A phenylalanine on a helix, flanked by an arginine on one side and acidic residues on the other, marks this site on a Streptomyces toxin of the type II toxin-antitoxin RelE/ParE family. The binder is a nanobody, with residues numbered sequentially along each chain. All structures and binding outcomes here are computed predictions, and none has been measured.

Target: MTYEIIWEPEALAQAERFAKEDPAGVRQVFTAVDHLADDPRPDGAFGSADVLRIHVGVYRVMYEISDQQVRVSVIHLGRVR

Starting nanobody: QVQLVESGGGLVQAGDSLRLSCAASGRGSYFLAMGWFRQAPGKERERVASIDWLEGSIDYADSVKGRFTISRDNAKRTLYLQMNTLKPEDTAVYYCAASPSSIRTYWGQGTQVTVSS

Folding the sequences together gives this model.
């Protein structure tokens, strides 16, 4: 089962902002998020059942899963110190 | 799912121009790279032009440099290919491709461009 990946506007804007300084790191974020389409609850994810976070390099991706709509929504992208 | 829809193909004479469009649909879809490819009968699919969405760098095949121009409209999530000074050897099915990551590529259905002498 393959989930549809949706980037909410705020999360996408953060990715574009970080990409100005760190395009390679942000490419890794997009790659990791794309993998969620086939595995929305990977071993490294943490949080609640339907709102999870993963780390990708210096970034933390927060996303929401809808199993009914078969959708993963990326709602926040932040930088970890 | 991501859907890519090409339009703007057709039958034209050598020397004419055409503008191809590729509209990406799907709520919240995004891409790190987009590009145009073409495939003539009996030949392998070849890259025509591509753009890196994060850095904005553009690459063209040597056979189309100076004649074709790739561009984008970020607000409409649309990729364009302006094809000027068309030649019979440009005859092919033109495909839009988009990559949300380095490992996954989506392809459109293609639009036929036929250039008669």
């Amino acid at each position: 089962m393959t989930y549809e990946i949706i980037w909410e506007p705020e999360a996408l804007a953060q990715a574009e902002r970080f990409a100005k300084e760190d395009p390679a790191g942000v490419r890794q974020v997009f790659t990791a998020v794309d993998h969620l389409a086939d595995d929305p609850r990977p071993d490294g994810a943490f949080g609640s059942a339907d709102v999870l976070r993963i780390h990708v390099g210096v970034y933390r991706v927060m996303y929401e899963i809808s199993d009914q709509q078969v959708r993963v929504s990326v709602i926040h992208l932040g930088r970890v110190r | 799912q991501v859907q890519l829809v090409e339009s703007g193909g057709g039958l034209v004479q050598a020397g004419d121009s055409l503008r191809l469009s590729c509209a990406a649909s799907g709520r919240g879809s995004y891409f790190l790279a987009m590009g145009w490819f073409r495939q003539a009968p009996g030949k392998e699919r070849e890259r025509v032009a591509s753009i890196d969405w994060l850095e904005g760098s553009i690459d063209y095949a040597d056979s189309v440099k100076g004649r074709f121009t790739i561009s984008r409209d970020n607000a409409k999530r649309t990729l364009y290919l302006q094809m000027n000074t068309l030649k019979p050897e440009d005859t092919a099915v033109y495909y839009c491709a988009a990559s949300p990551s380095s490992i996954r590529t989506y392809w459109g259905q293609g639009t036929q461009v036929t250039v008669s002498s």

At the outset, the binder's CDR1 lays Y30 and L32 against target F30. In CDR2, D52 and E55 form salt bridges with target R27, while R104 in CDR3 pairs with target D34 and D38. Each step modifies the template, the best design so far.

The first step, G28V/Y30I/D52W, gives a predicted loss. In the template, G28 hydrogen-bonds to the backbone of target W7, Y30 rests on target L12 and F30, and D52 pairs with target R27. The variant cannot be placed reliably, and the blame cannot be divided among its replacements.

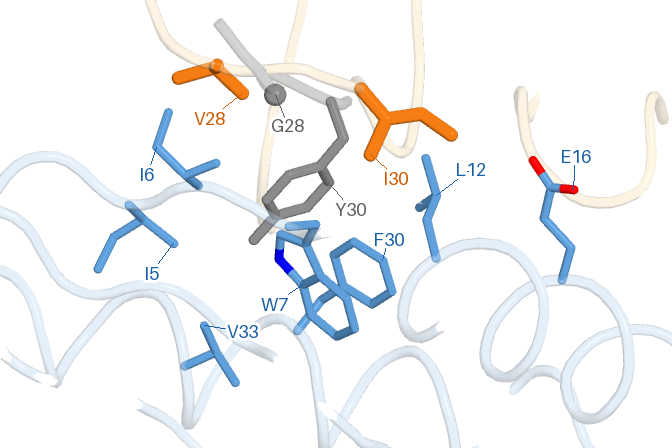
Y30I and G28V near target W7, L12 and F30, with old side chains gray, new ones orange and target residues blue. These views use one predicted model apiece and draw its polar contacts as dashes; some don't hold up in repeat predictions, and the text doesn't count them.

Y30L/L54D/I103K comes out behind in the prediction, also without a dependable pose. It removes the CDR1 ring and puts charges where L54 lay against target R27 and I103 against target H35. Any of these could weaken the packing.

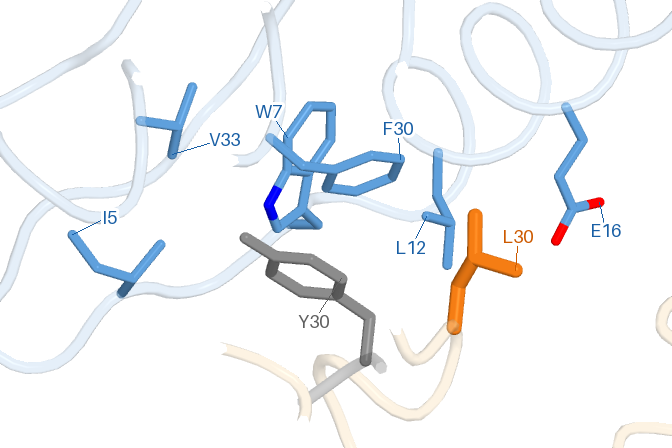
Y30L beside target W7, L12 and F30.

Y30F leaves the prediction essentially level. The ring still meets target L12 and F30, and binder L54 picks up target V26. The hydroxyl seems to matter little in this setting, and the template keeps its tyrosine.

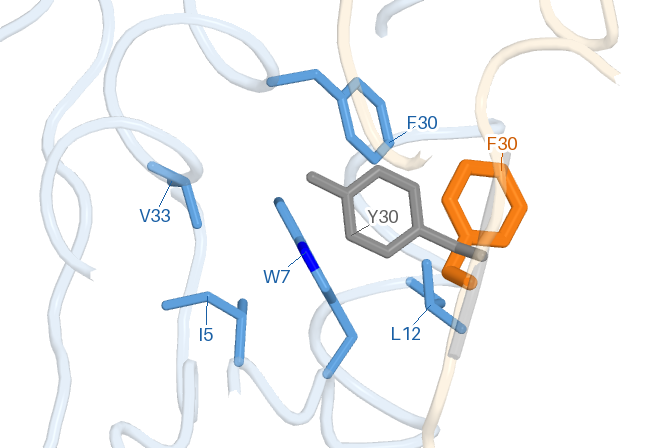
Y30F among target W7, L12 and F30.

With S29N/L32I/L54I comes a predicted gain, and the variant becomes the template. N29 brushes target I5 and L12, where serine had no stable contact. I32 keeps the leucine's hold on target F30, and I54 adds target P23 to its contact with R27. The isoleucines may fit the helix better, though no replacement can be credited individually.

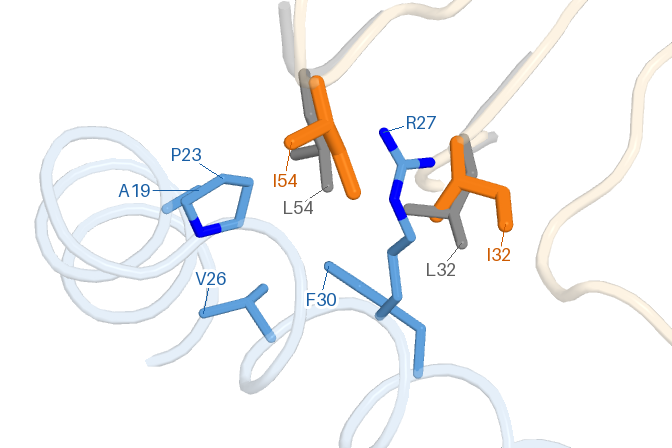
L54I and L32I facing target P23, R27 and F30.

P100G, in CDR3, brings a large predicted loss and no reliable pose. The proline only grazes target F30 and D34, so its value probably lies in shaping the loop. Proline restricts the backbone, whereas glycine frees it.

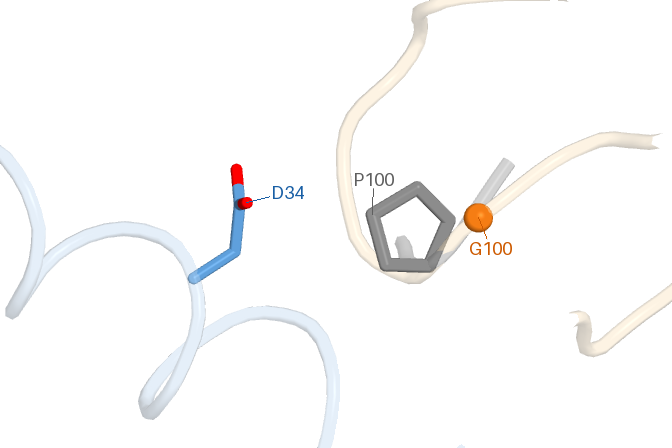
P100G near target D34.

Y30F, applied to the present template, comes out far ahead in the prediction and is kept. The ring now reaches target W7 as well as L12 and F30, and binder W53 settles against target A15, E16 and F30. Hydrogen bonds from binder G28 to target W7 and from binder S102 to target T31 disappear. Shedding the hydroxyl plausibly suits this nonpolar patch, but the earlier tie suggests that the benefit depends on neighboring residues.

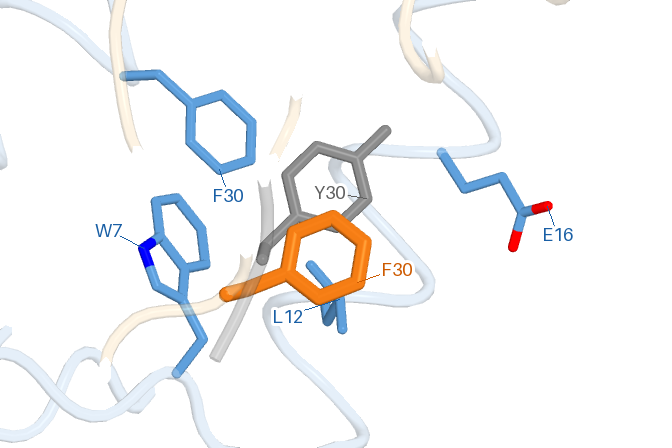
Y30F with target W7, L12, E16 and F30.

N29D/I32L/I54V falls far behind in the prediction. D29 makes backbone contacts with the target strand at I5 and W7, and L32 still meets target F30. The shorter V54, however, misses target V26, which I54 reaches in the template. Binder E55 also loses its packing on target P23, and R104 on target D34. A looser fit along the helix may outweigh the added strand contacts.

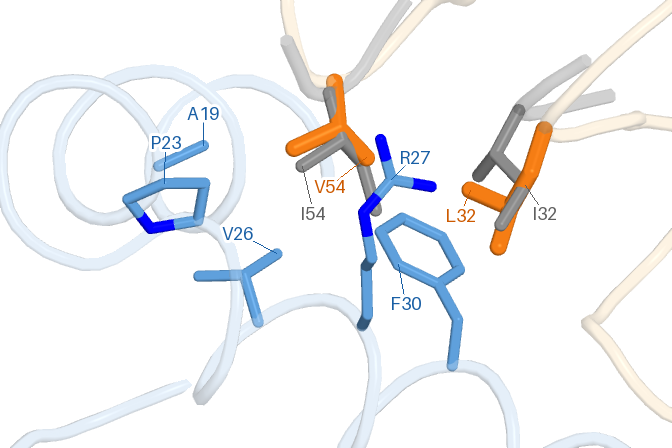
I54V and I32L beside target P23, V26, R27 and F30.

For F30L/I54V/P100A the predicted loss is large, and the pose is unresolved. The binder gives up its ring against target W7, L12 and F30, shortens the side chain on target V26 and loses the CDR3 proline. Their separate costs are unknown.

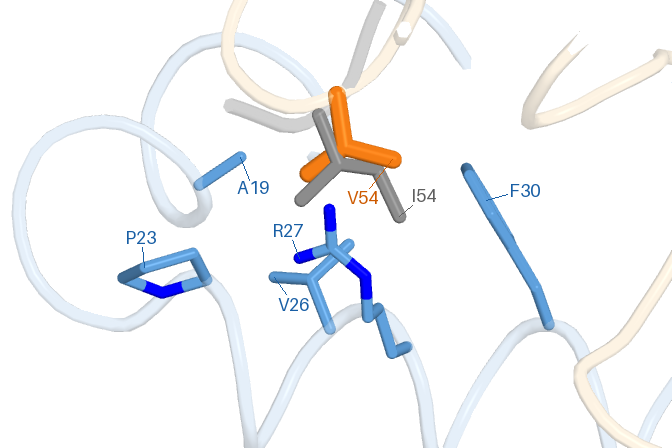
I54V near target P23, V26 and R27.

M34Q/W53F/I54V comes out behind in the prediction. F53 keeps none of the tryptophan's contacts with target A15, E16 and F30, and V54 again falls short of target V26. Binder residue 34 has no stable target contact in either form. Binder N29 gains contacts with target I6 and W7, evidently without making up the difference.

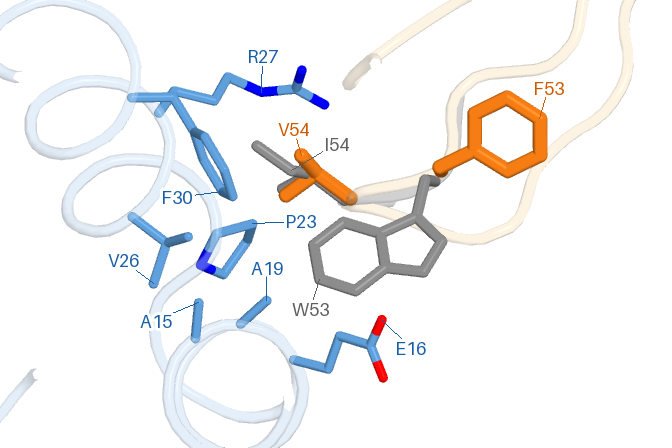
I54V and W53F facing target A15, E16, V26 and F30.

F30I produces a large predicted loss. The isoleucine still touches target W7 and L12 but misses target F30, while binder I54 loses target V26 and E55 loses target P23. This single replacement suggests that the flat ring spans a gap that a shorter, branched side chain cannot, and helps seat CDR2 as well.

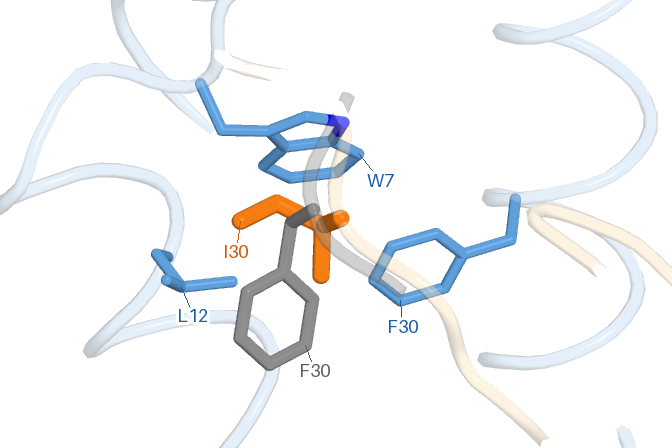
Binder F30I against target W7, L12 and F30.

R27K, in the binder's CDR1, makes no appreciable difference to the prediction. Lysine adds packing against target E4 but, like arginine, holds a positive charge near target R71. The template keeps its arginine.

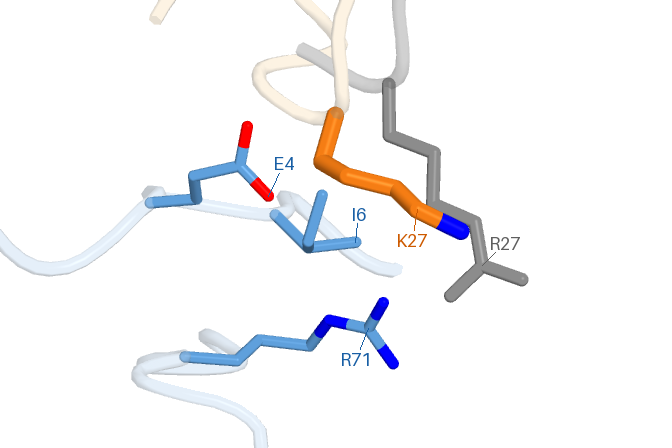
Binder R27K near target E4, I6 and R71.

N29G is likewise neutral in the prediction and is not adopted. The asparagine hydrogen-bonds to the backbone of target I5, and glycine reaches the same partner through its own backbone. An exposed strand edge can be engaged without a side chain, which may explain the tolerance.

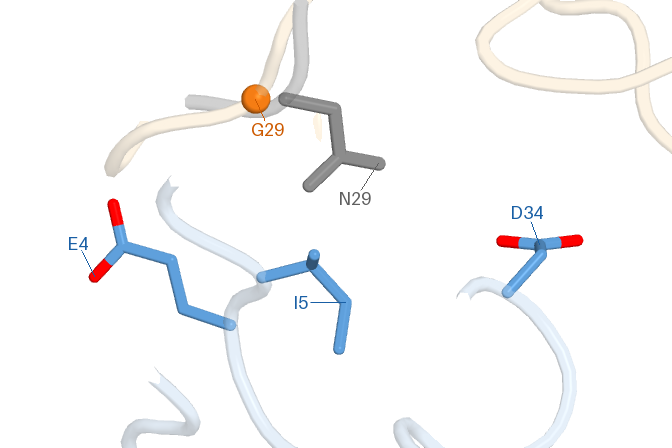
N29G alongside target E4 and I5.

R27A/G28V/F30D ends far behind in the prediction, with no trustworthy pose. Alanine removes the positive charge near target R71, and valine constrains a backbone that hydrogen-bonded to target E4. Aspartate brings a charge to the nonpolar patch of target W7, L12 and F30, a likely penalty although it is not isolated here.

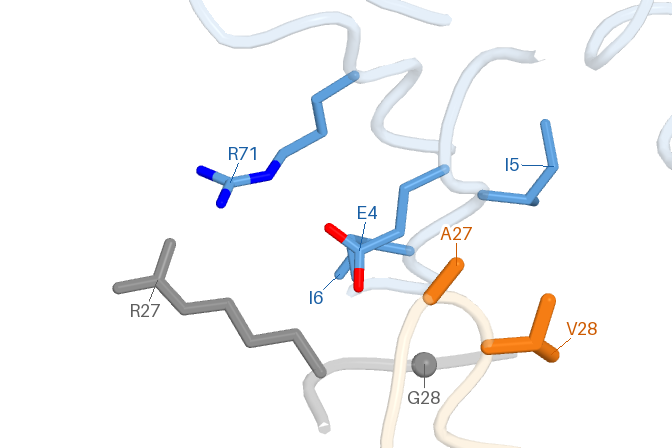
R27A and G28V, laid onto the template's pose, near target E4, I5, I6 and R71.

G28K yields neither a predicted gain nor a loss, so the template stands. The backbone hydrogen bond to target E4 gives way to a glancing contact with target I5, and binder I54 adds target F30. There appears to be room for a long side chain here, though lysine makes little use of it.

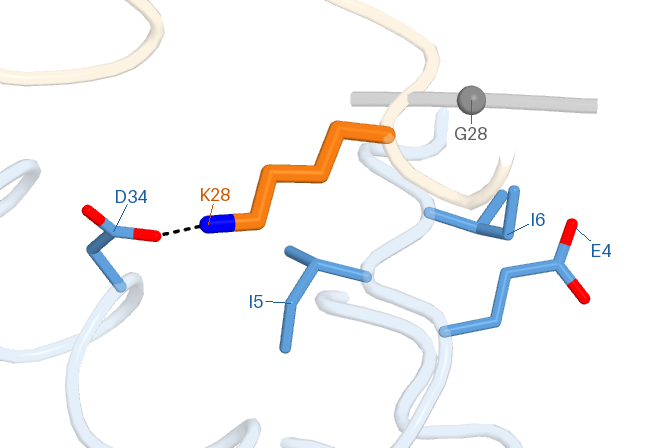
G28K near target E4, I5 and D34.

M34Q on its own gives a large predicted loss. Neither side chain holds a contact with the target, yet binder W53 leaves target A15, E16 and F30. In exchange, binder G28 regains its backbone bond to target W7 and I54 touches target F30. This methionine usually points into a nanobody's core, so a polar substitute may unsettle the loops. The contacts do not explain why the earlier step containing M34Q suffers less.

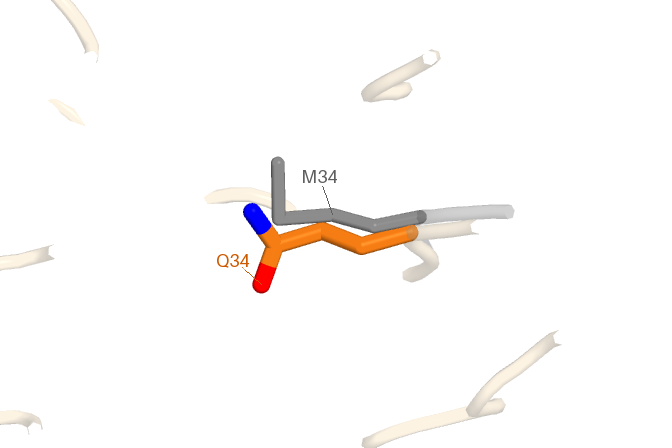
Binder M34Q, with no target residue close enough to be drawn.

F30W/I32Y/D52T comes out far behind in the prediction. W30 retains the contacts with target W7, L12 and F30, but Y32 lies on target R27 instead of F30, and T52 forfeits the salt bridge to that arginine. Binder I54 gains target F30. The lost charge pair and the bulkier rings are all possible causes.

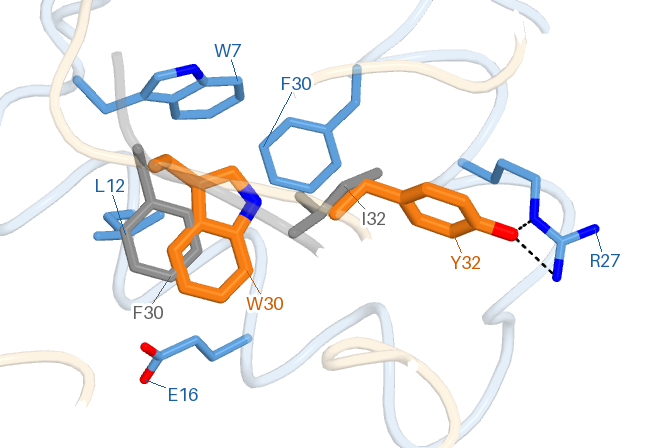
F30W and I32Y among target W7, L12, R27 and F30.

G28Y delivers a predicted gain and is carried forward. Where glycine offered a backbone bond to target E4, tyrosine packs against target I5 and D34 and hydrogen-bonds to D34. Binder R27 is no longer close to target R71, and instead rests on target T2 and pairs with the backbone of I5. Binder N29 adds target I6. The tyrosine seems to bridge strand and helix, using both ring and hydroxyl.

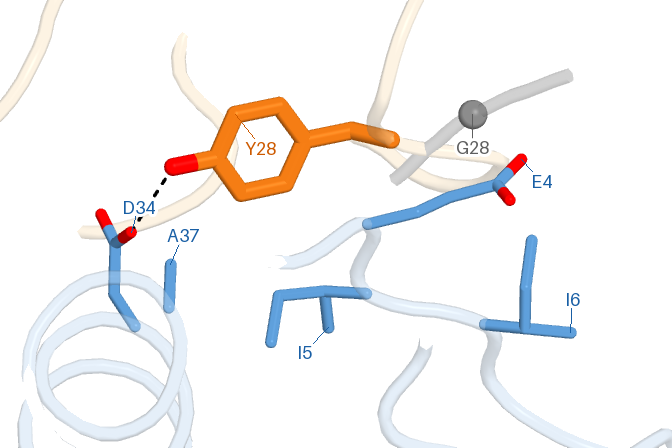
G28Y with target I5, D34 and A37.

This variant is the best overall, carrying G28Y/S29N/Y30F/L32I/L54I. Its modelled interface is confident, and its predicted gain over the starting nanobody is large.

Final nanobody: QVQLVESGGGLVQAGDSLRLSCAASGRYNFFIAMGWFRQAPGKERERVASIDWIEGSIDYADSVKGRFTISRDNAKRTLYLQMNTLKPEDTAVYYCAASPSSIRTYWGQGTQVTVSS

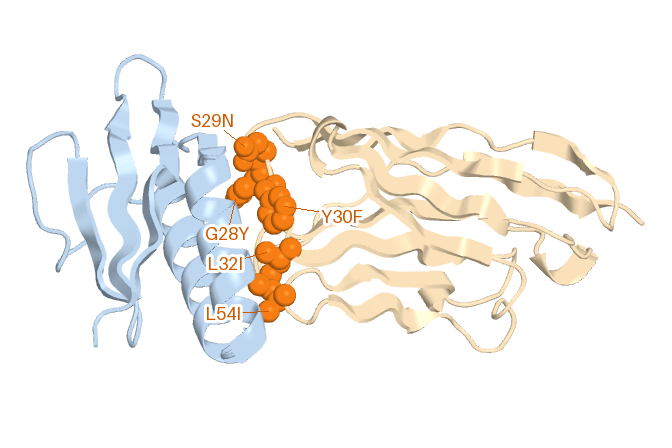
The final complex, with the target pale blue, the binder pale orange and the side chains that differ from the start as orange spheres.

Against this target, the predictions favor a nonpolar cluster around its F30. The binder supplies phenylalanine at 30, which also covers target L12, tryptophan at 53 against target A15 and E16, and isoleucines at 32 and 54, the latter reaching target P23 and V26. The evidence for positions 32, 53 and 54 comes from combined replacements. At binder position 28, tyrosine is favored for linking target I5 and D34, while position 29 meets the strand's backbone and tolerates glycine.

The favored design also keeps complementary charges around this cluster, with binder D52 and E55 facing target R27, and binder R104 facing target D34 and D38. The predictions argue against giving up the ring at binder position 30, and less directly against shrinking 53 or 54 or removing the acid at 52. They also favor retaining binder M34 and P100, which make little or no contact with the target but probably hold the loops in shape.